Mutations in an antibody Fv modelled against a Streptomyces DUF6086 protein

The target was a DUF6086 family protein from Streptomyces, or possibly one domain of it.

Target sequence: MSYTFEIDDEIVWGPANQVGNLYVGMINAVASTLKLPTGLEPNGDDLYSVDPVVFGTLVKQMLAMYTSSSHPYMHMLLDGVLPISLAMLERCGGKITIETAEQAEYFSRYREMDLPMTGKRPQ

Starting Fv: VH: QVQLQESGPGLVKPSETLSLTCTVSGGSSSDDDYLEGWIRQPPGKGLEWIGSIFNSWILIYNPSLKSRVTISVDTSKNQFSLKMNSMTAADTAVYYCARREIPRGSRLSFSEFRGFEYWGQGTLVTVSS VL: QSALTQPPSVSGAPGQRVAISCTGSSANVGAKIVVHWYQQLPRTAPKLLIYGNNKRPSGVPDRFSGSQSGTSASLVITGLQPEDEADYFCQSFDLKQLELVFGTGTKVTVL

Predicted complex (target, then binder):
């Protein structure tokens, strides 16, 4: 049995249960710190519906916080959550506008990760 | 072999919005990354980049134009589009769409573009009363 | 508005060598930034001629070559042919302005 994140009944990400639980806990803590909603709504046992507009706003703010900070602990904490969140946002049809050179460089590293995720693959 | 074609009106009135669509056909491997962009050229003058979209989701705009430009995609139709608000006579130009395919797994930073390989034929947009 | 500086025109007889400079700043021509070159024949779309400073796409003759040093790049045409009469543009990315920039363009005339 796996944890599932969906948009329009299509799987965006289906991690193992412990991974999914940890991710939701971490994203809730980040959203609380940023005073934003997550865009991840419970929709059954181990099932979340993704709102790409609300989730996209959170992810964009995480990227901005990461790339505007030189604090190594901020990077260490966000490194656990931001790449997965970017991969989910891409798969649910979200958009990111690059505003700084630091964001462009971060996205280059993200692209190199080529994260393997179950579910819908973007075109 | 990738082909691009611009479509849209050739005449726009001052203060109105330009809307252009680029249709991409051929060579669309799902394994490659791609960069798509809009570039314009006033008659007898040089090239000006308007904006680009990477893999249909990462956008970057020319800073001098970004307040009035929107690039959008329709992946089900293999199209990407340009909207440019508040057109003036200075915006009269040939408008090109362009594309670069980037092999998956290549270690290129976002700032190390390989240039645009494929170009549409261009469409003249005239801004006139 | 950023632009890379090119001479407005260069000329040469058939068989001769011409060189086109493309001058920028450390923000848009330098060790971490590659320069591309396009050929634009009259009334046609630009065609990628050189990418990554010095690489030729398939189908581009080896009489076209590119190089980069300091804040300047160069396109060299050897064995100039009548069909090389065109406009040539360099292109790079400005890391400070976060802007894709083209050169001012150079008209090559074959005498």
């Amino acid at each position: 049995m796996s944890y599932t994140f969906e948009i329009d009944d299509e799987i965006v990400w289906g991690p193992a249960n412990q991974v999914g639980n940890l991710y939701v806990g971490m994203i809730n803590a980040v959203a609380s710190t940023l005073k934003l909603p997550t865009g991840l709504e419970p929709n059954g046992d181990d099932l979340y519906s993704v709102d790409p507009v609300v989730f996209g706003t959170l992810v964009k703010q995480m990227l901005a916080m990461y790339t505007s900070s030189s604090h190594p602990y901020m990077h260490m904490l966000l490194d656990g959550v931001l790449p997965i969140s970017l991969a989910m946002l891409e798969r649910c049809g979200g958009k990111i506008t690059i505003e700084t050179a630091e964001q462009a460089e971060y996205f280059s590293r993200y692209r190199e990760m080529d994260l393997p995720m179950t579910g819908k693959r973007p075109q | 072999q990738v082909q691009l074609q611009e479509s849209g009106p050739g005449l726009v009135k001052p203060s109105e919005t330009l809307s252009l669509t680029c249709t991409v056909s051929g060579g669309s491997s799902s394994d490659d990354d791609y960069l798509e962009g809009w570039i314009r050229q006033p008659p007898g003058k040089g090239l000006e980049w308007i904006g680009s979209i990477f893999n249909s989701w990462i956008l970057i705009y020319n800073p001098s134009l970004k307040s009035r430009v929107t690039i959008s995609v329709d992946t089900s139709k293999n199209q990407f589009s340009l909207k440019m608000n508040s057109m003036t006579a200075a915006d009269t130009a040939v408008y090109y769409c362009a594309r670069r395919e980037i092999p998956r797994g290549s270690r290129l930073s976002f700032s190390e573009f390989r240039g645009f390989e494929y170009w549409g034929q261009g469409t003249l947009v005239t801004v006139s009363s | 508005q950023s632009a890379l500086t090119q001479p407005p025109s260069v000329s040469g007889a058939p068989g001769q060598r011409v060189a086109i400079s493309c001058t920028g700043s450390s923000a848009n021509v330098g060790a971490k930034i590659v320069v591309h070159w396009y050929q634009q024949l009259p009334r046609t779309a630009p065609k990628l001629l050189i990418y990554g400073n010095n690489k030729r796409p398939s189908g581009v003759p080896d009489r076209f070559s590119g190089s980069q040093s300091g804040t300047s790049a160069s396109l060299v045409i050897t064995g100039l042919q009548p069909e090389d009469e065109a406009d040539y543009f360099c292109q790079s990315f400005d890391l400070k302005q976060l802007e894709l920039v083209f050169g001012t363009g150079t008209k090559v005339t074959v005498l």

The site comprised helical residues, including Leu86, Leu89, Glu90, Phe107, Tyr110 and Arg111, and loop residues, chiefly Gly94 to Thr100 and Asp114. Binder residues are prefixed H: (heavy) or L: (light), target residues are unprefixed, and numbering is sequential along each chain. All structures and binding effects here were computed, not observed. Each round mutated the best design so far, called the template.

1. The opening round combined H:F110M and L:L98R. H:Phe110 had rested against Ala104 and made a backbone hydrogen bond to Ser108, while L:Leu98 lay along Glu99, Thr100 and Ala101. Predicted affinity dropped sharply. The variant could not be placed reliably on the target, so neither mutation could be singled out.

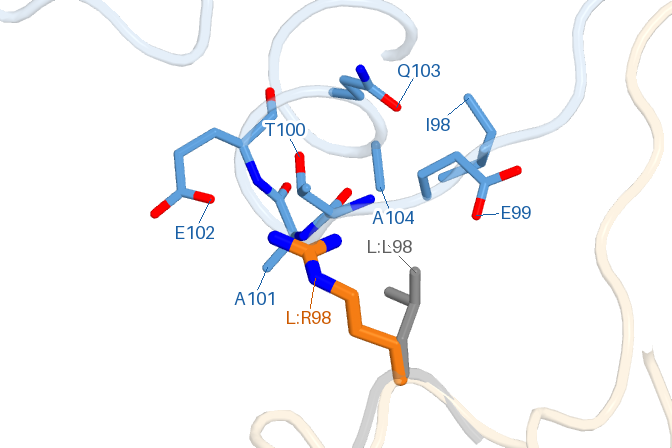
L:L98R near Glu99, Thr100 and Ala101, overlaid on the template's pose, with the old side chain gray, the new one orange and target residues blue. Throughout, dashed lines are the polar contacts of just the one model drawn; the description keeps to bonds found in a majority of the models.

2. H:W57K was paired with H:F110N. H:Trp57, in CDR-H2, had nestled among Leu86, Leu89, Gly94, Ile96, Phe107 and Tyr110, hydrogen-bonding to Glu90 and the Ile96 backbone; H:Phe110 had covered Ala104. One would expect this variant to bind far more weakly than the template. No dependable binding mode emerged, plausibly because polar side chains replaced aromatic rings on largely nonpolar surfaces.

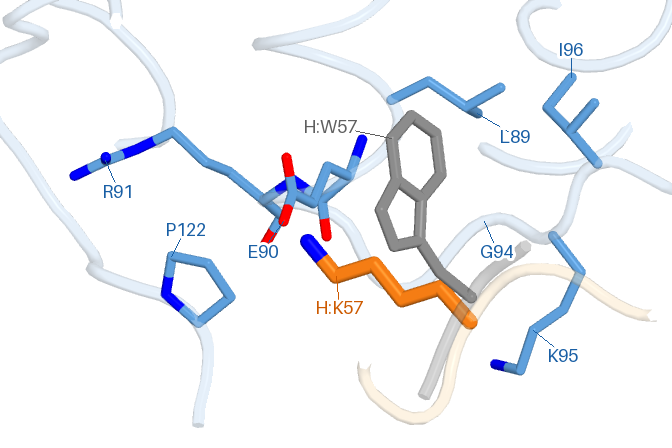
H:W57K near Leu89, Glu90 and Ile96, overlaid on the template's pose.

3. H:Y34K and H:Y61R replaced a tyrosine without steady target contact and one leaning on Thr97, respectively. The computed effect on engagement was a large reduction. H:Arg61 formed a salt bridge with Glu99, while H:Lys34 stayed off the target. The new ion pair apparently could not offset lost packing or a disturbed CDR-H1.

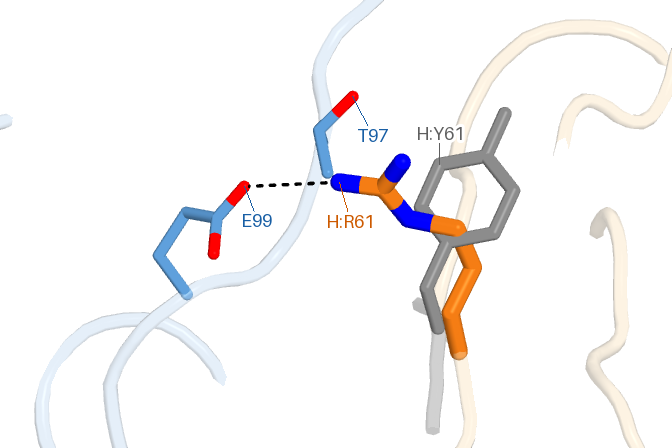
H:Y61R beside Thr97 and Glu99.

4. H:D32T altered a CDR-H1 residue that had no lasting target contact. Predicted recognition improved, and the variant became the template. H:Thr32 also stayed clear, but H:Arg104 now pressed against Asp114 and H:Phe113 against Arg111, while the bond from H:Phe110 to Ser108 disappeared. The benefit was probably indirect, perhaps through altered loop positioning or charge.

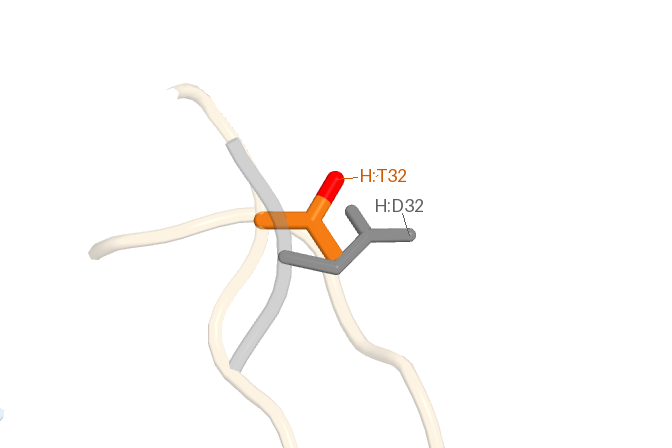
H:D32T, with no target residue close enough to draw.

5. H:W57A removed the ring lodged among Leu86, Leu89, Glu90, Ile96 and Tyr110. With alanine in place, modelled binding fell steeply. H:Ala57 kept the Ile96 backbone bond but otherwise touched only Glu90. H:Ser106 and H:Phe113 let go of Arg111, although new links to Lys95 and Arg121 appeared. Backbone pairing seemed insufficient with this hydrophobic pocket empty.

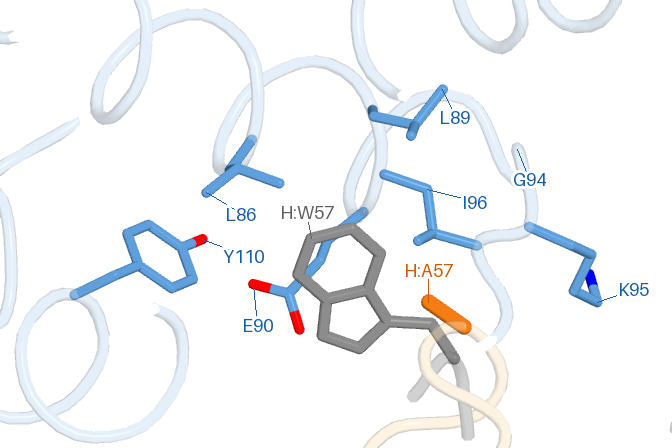
H:W57A amid Leu86, Leu89, Glu90, Ile96 and Tyr110.

6. H:S106I was combined with L:L98R. H:Ser106 had hydrogen-bonded to Arg111 through its side chain and backbone, and L:Leu98 had spanned Ile98 to Ala101. Predicted affinity went down greatly, and the position of the Fv became uncertain. Isoleucine lacks serine's hydroxyl, and arginine may suit the leucine's site poorly, but L:L98R was again not isolated.

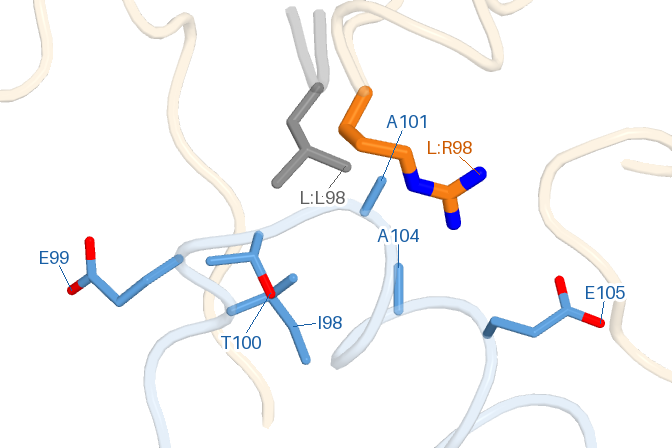
L:L98R near Ile98, Glu99, Thr100 and Ala101.

7. H:I60L exchanged a residue touching Ile98 for its isomer. The variant would be expected to bind about as tightly as the template, which was retained. H:Leu60 still met Ile98, though L:Leu98 no longer did. This contact seemed to tolerate either branching pattern.

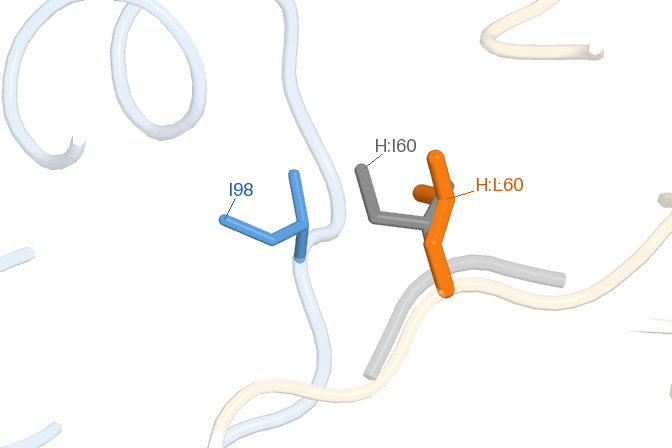
H:I60L beside Ile98.

8. H:F54D and H:N55H changed a ring lying against Arg111 and an asparagine grazing Glu90. Computed engagement was reduced. H:Asp54 formed a salt bridge with Arg111 and H:His55 a hydrogen bond with Glu90, while H:Ser106 lost its side-chain bond to Arg111. Exposed polar pairs compete with water and may have been worth less than the aromatic contact.

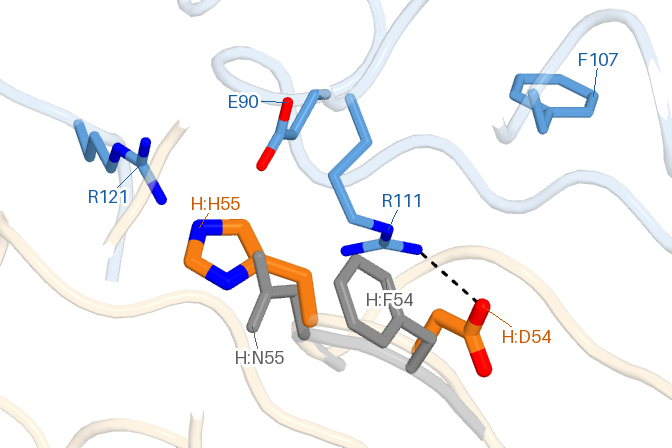
H:F54D and H:N55H near Glu90, Phe107 and Arg111.

9. H:S30I, at a position without steady target contact, accompanied H:F54G, which removed the ring against Arg111. Predicted recognition was much poorer than in the template. Neither new residue engaged the target, although H:Leu108 gained a backbone bond to Ser108. As in round 8, losing the ring was a plausible cause, with glycine possibly loosening the loop too.

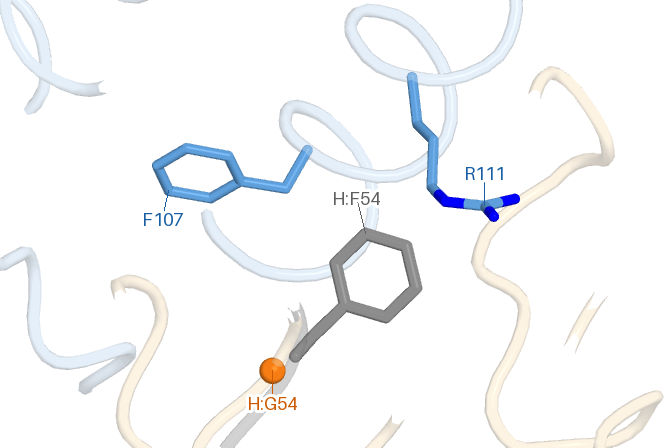
H:F54G near Phe107 and Arg111.

10. H:S56N enlarged a residue that only brushed Lys95. Modelled binding fell. H:Asn56 made a backbone hydrogen bond to Lys95, and CDR-H3 gained contacts with Phe107 and the Arg111 region, but H:Arg104 stopped lying against Asp114 and H:Phe113 against Arg111. These exchanges did not clearly explain the decline.

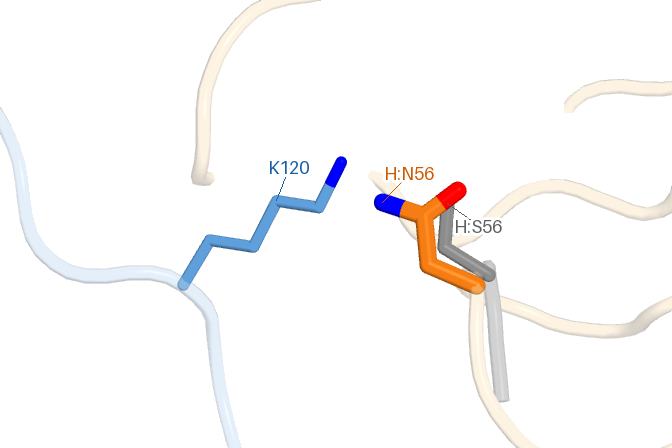
H:S56N near Lys120.

11. H:N55Y and H:W57F replaced the asparagine skirting Glu90 and the tryptophan in the Leu86/Leu89 pocket. Predicted affinity went down. H:Phe57 filled the pocket without the Glu90 hydrogen bond, while H:Tyr55 settled against Phe107 and Arg111. H:Phe54 lost Arg111 and H:Arg104 lost Asp114. Tyrosine may have displaced the neighbouring ring, though the mutations' effects were not separated.

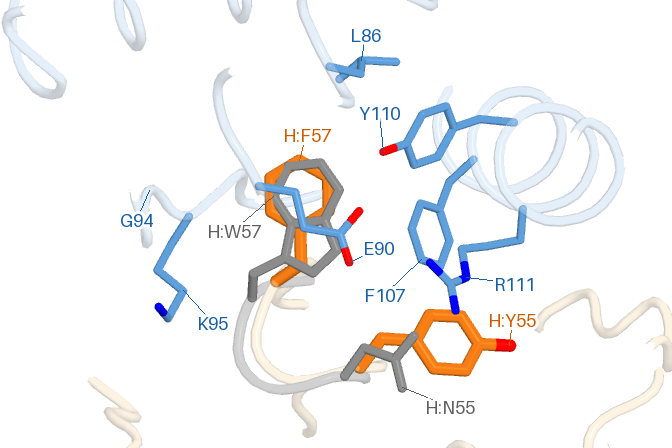
H:N55Y and H:W57F near Leu86, Glu90, Phe107, Tyr110 and Arg111.

12. H:F113V shortened a CDR-H3 side chain resting on Arg111. One would expect weaker binding than with the template. H:Val113 made no steady target contact, and H:Arg104 no longer lay against Asp114. Valine was probably too short to reach the arginine.

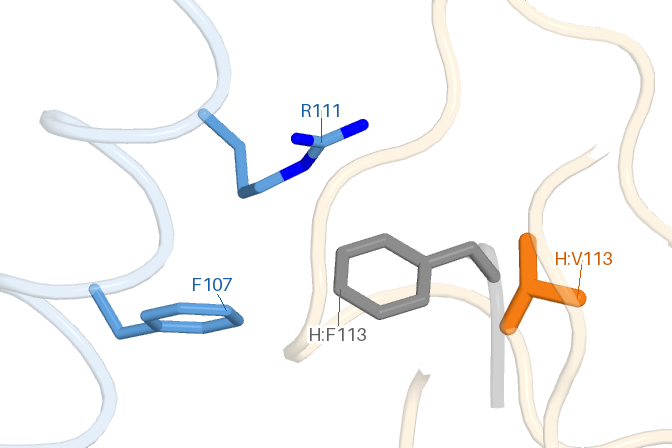
H:F113V near Phe107 and Arg111.

13. H:L59Q was paired with H:I102D. H:Leu59 had touched Thr97 and paired its backbone with Ile96 and Ile98; H:Ile102 had just reached Arg111. Computed engagement was greatly reduced. H:Gln59 kept those contacts and added a hydrogen bond to Thr97, whereas H:Asp102 formed no salt bridge. Arg111 lost its packing with H:Phe113 and a bond from H:Ser106, suggesting that CDR-H3 had been unsettled.

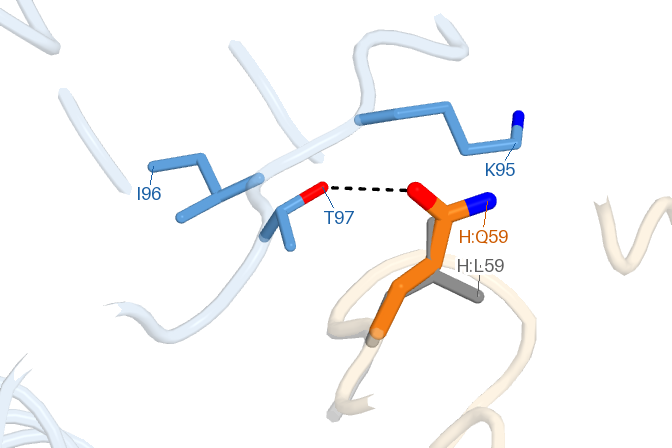
H:L59Q beside Lys95, Ile96 and Thr97.

14. H:W57F and H:F113M changed the pocket tryptophan, bonded to Glu90, and the ring on Arg111. Predicted recognition improved, and this variant became the template. H:Phe57 preserved the pocket packing and Ile96 backbone bond, and H:Met113 lay against Arg111. New backbone bonds joined H:Ser56 to Lys95 and H:Pro103 to Arg111. Neither mutation could be credited alone, but the Glu90 hydrogen bond appeared dispensable, and methionine had the reach that valine lacked.

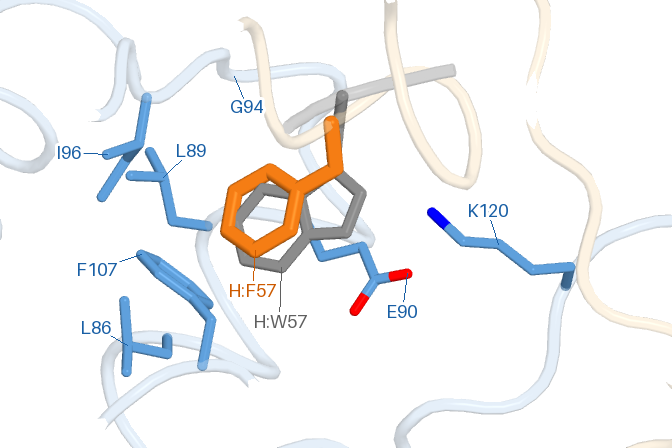
H:W57F amid Leu86, Leu89, Glu90, Gly94 and Ile96.

15. H:I58N and L:L98E replaced an isoleucine set among Ile96, Ile98 and Phe107 and the leucine along Glu99 and Thr100. With both in place, modelled binding fell sharply, and no trustworthy arrangement of the complex was found. Asparagine probably suited the hydrophobic cluster poorly, and glutamate may have been repelled by Glu99.

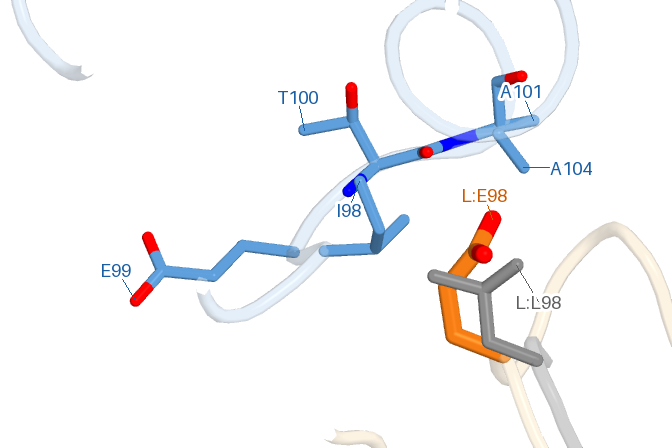
L:L98E near Ile98, Glu99 and Thr100.

16. H:R104Q and L:L98V altered the arginine against Asp114 and the leucine beside Glu99 and Thr100. Predicted affinity declined. L:Val98 kept both contacts and added Ala101, but H:Gln104 disengaged. H:Pro103 lost its bond to Arg111, while H:Arg107 gained one to the Glu112 backbone. Removing the positive charge opposite Asp114 seemed the likelier cause.

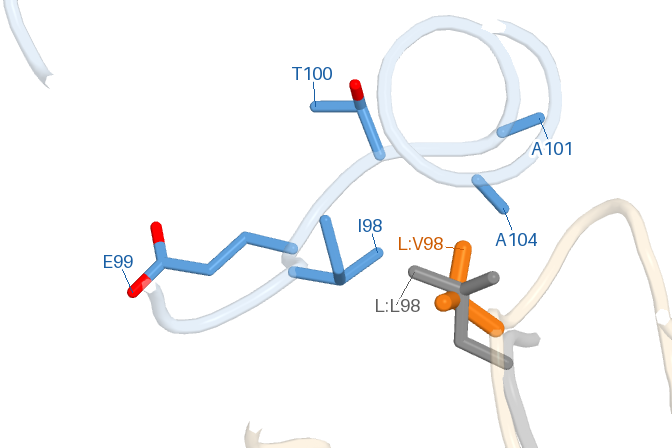
L:L98V near Glu99, Thr100 and Ala101.

17. H:F57L was combined with H:L108V, changing the pocket ring and a leucine at the edge of Arg111 and Glu112. The variant would be expected to bind much more weakly than the template. H:Leu57 kept Leu89, Glu90 and the Ile96 backbone bond but lost its packing with Leu86, Gly94, Ile96 and Tyr110. H:Val108 only skimmed Arg111. Like alanine, leucine probably underfilled the pocket, which scattered new contacts elsewhere did not offset.

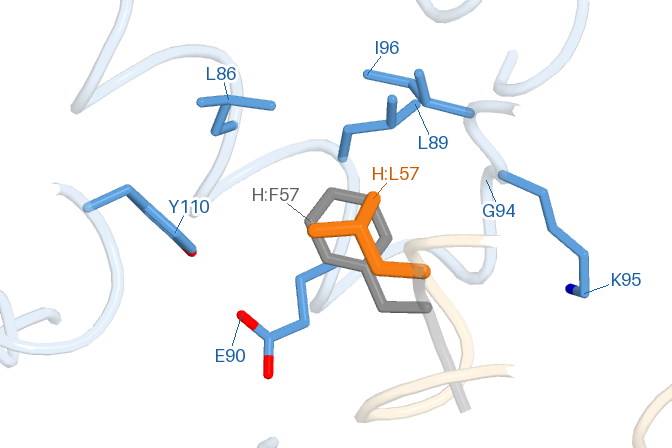
H:F57L amid Leu86, Leu89, Glu90, Ile96 and Tyr110.

The best design came from round 14. It carried H:D32T, H:W57F and H:F113M, had a confidently modelled interface, and was predicted to bind better than the starting Fv.

Final Fv: VH: QVQLQESGPGLVKPSETLSLTCTVSGGSSSDTDYLEGWIRQPPGKGLEWIGSIFNSFILIYNPSLKSRVTISVDTSKNQFSLKMNSMTAADTAVYYCARREIPRGSRLSFSEMRGFEYWGQGTLVTVSS VL: QSALTQPPSVSGAPGQRVAISCTGSSANVGAKIVVHWYQQLPRTAPKLLIYGNNKRPSGVPDRFSGSQSGTSASLVITGLQPEDEADYFCQSFDLKQLELVFGTGTKVTVL

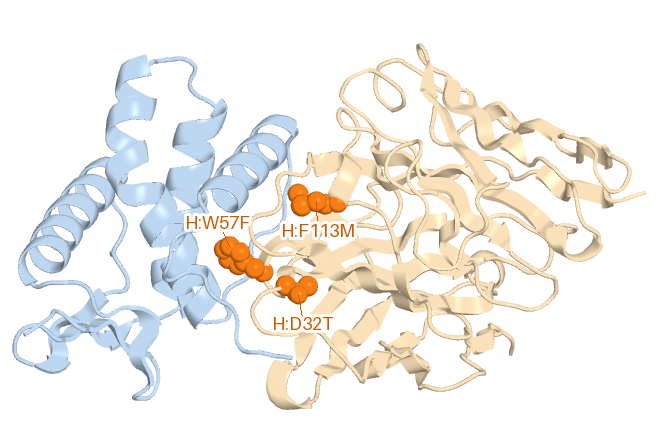
The final complex, with the target pale blue, the binder pale orange and side chains differing from the start shown as orange spheres.

Overall, the predictions favored a CDR-H2 that paired its backbone with Ile96 and Ile98 and placed an aromatic ring from H:57 in the pocket of Leu86, Leu89 and Tyr110. Beside it, they favored isoleucine at H:58 and either isoleucine or leucine at H:60. Arg111 was the other focus, best served by a ring at H:54, serine at H:106 and a long nonpolar side chain at H:113. The preferred designs also had threonine at H:32 and retained H:Arg104 opposite Asp114, H:Phe110 over Ala104 and L:Leu98 along Glu99 and Thr100, although those last three were only changed in paired mutations. The predictions disfavored shrinking H:57 to a nonaromatic residue, shortening H:113 to valine, charging L:98, and trading nonpolar packing for new salt bridges or hydrogen bonds.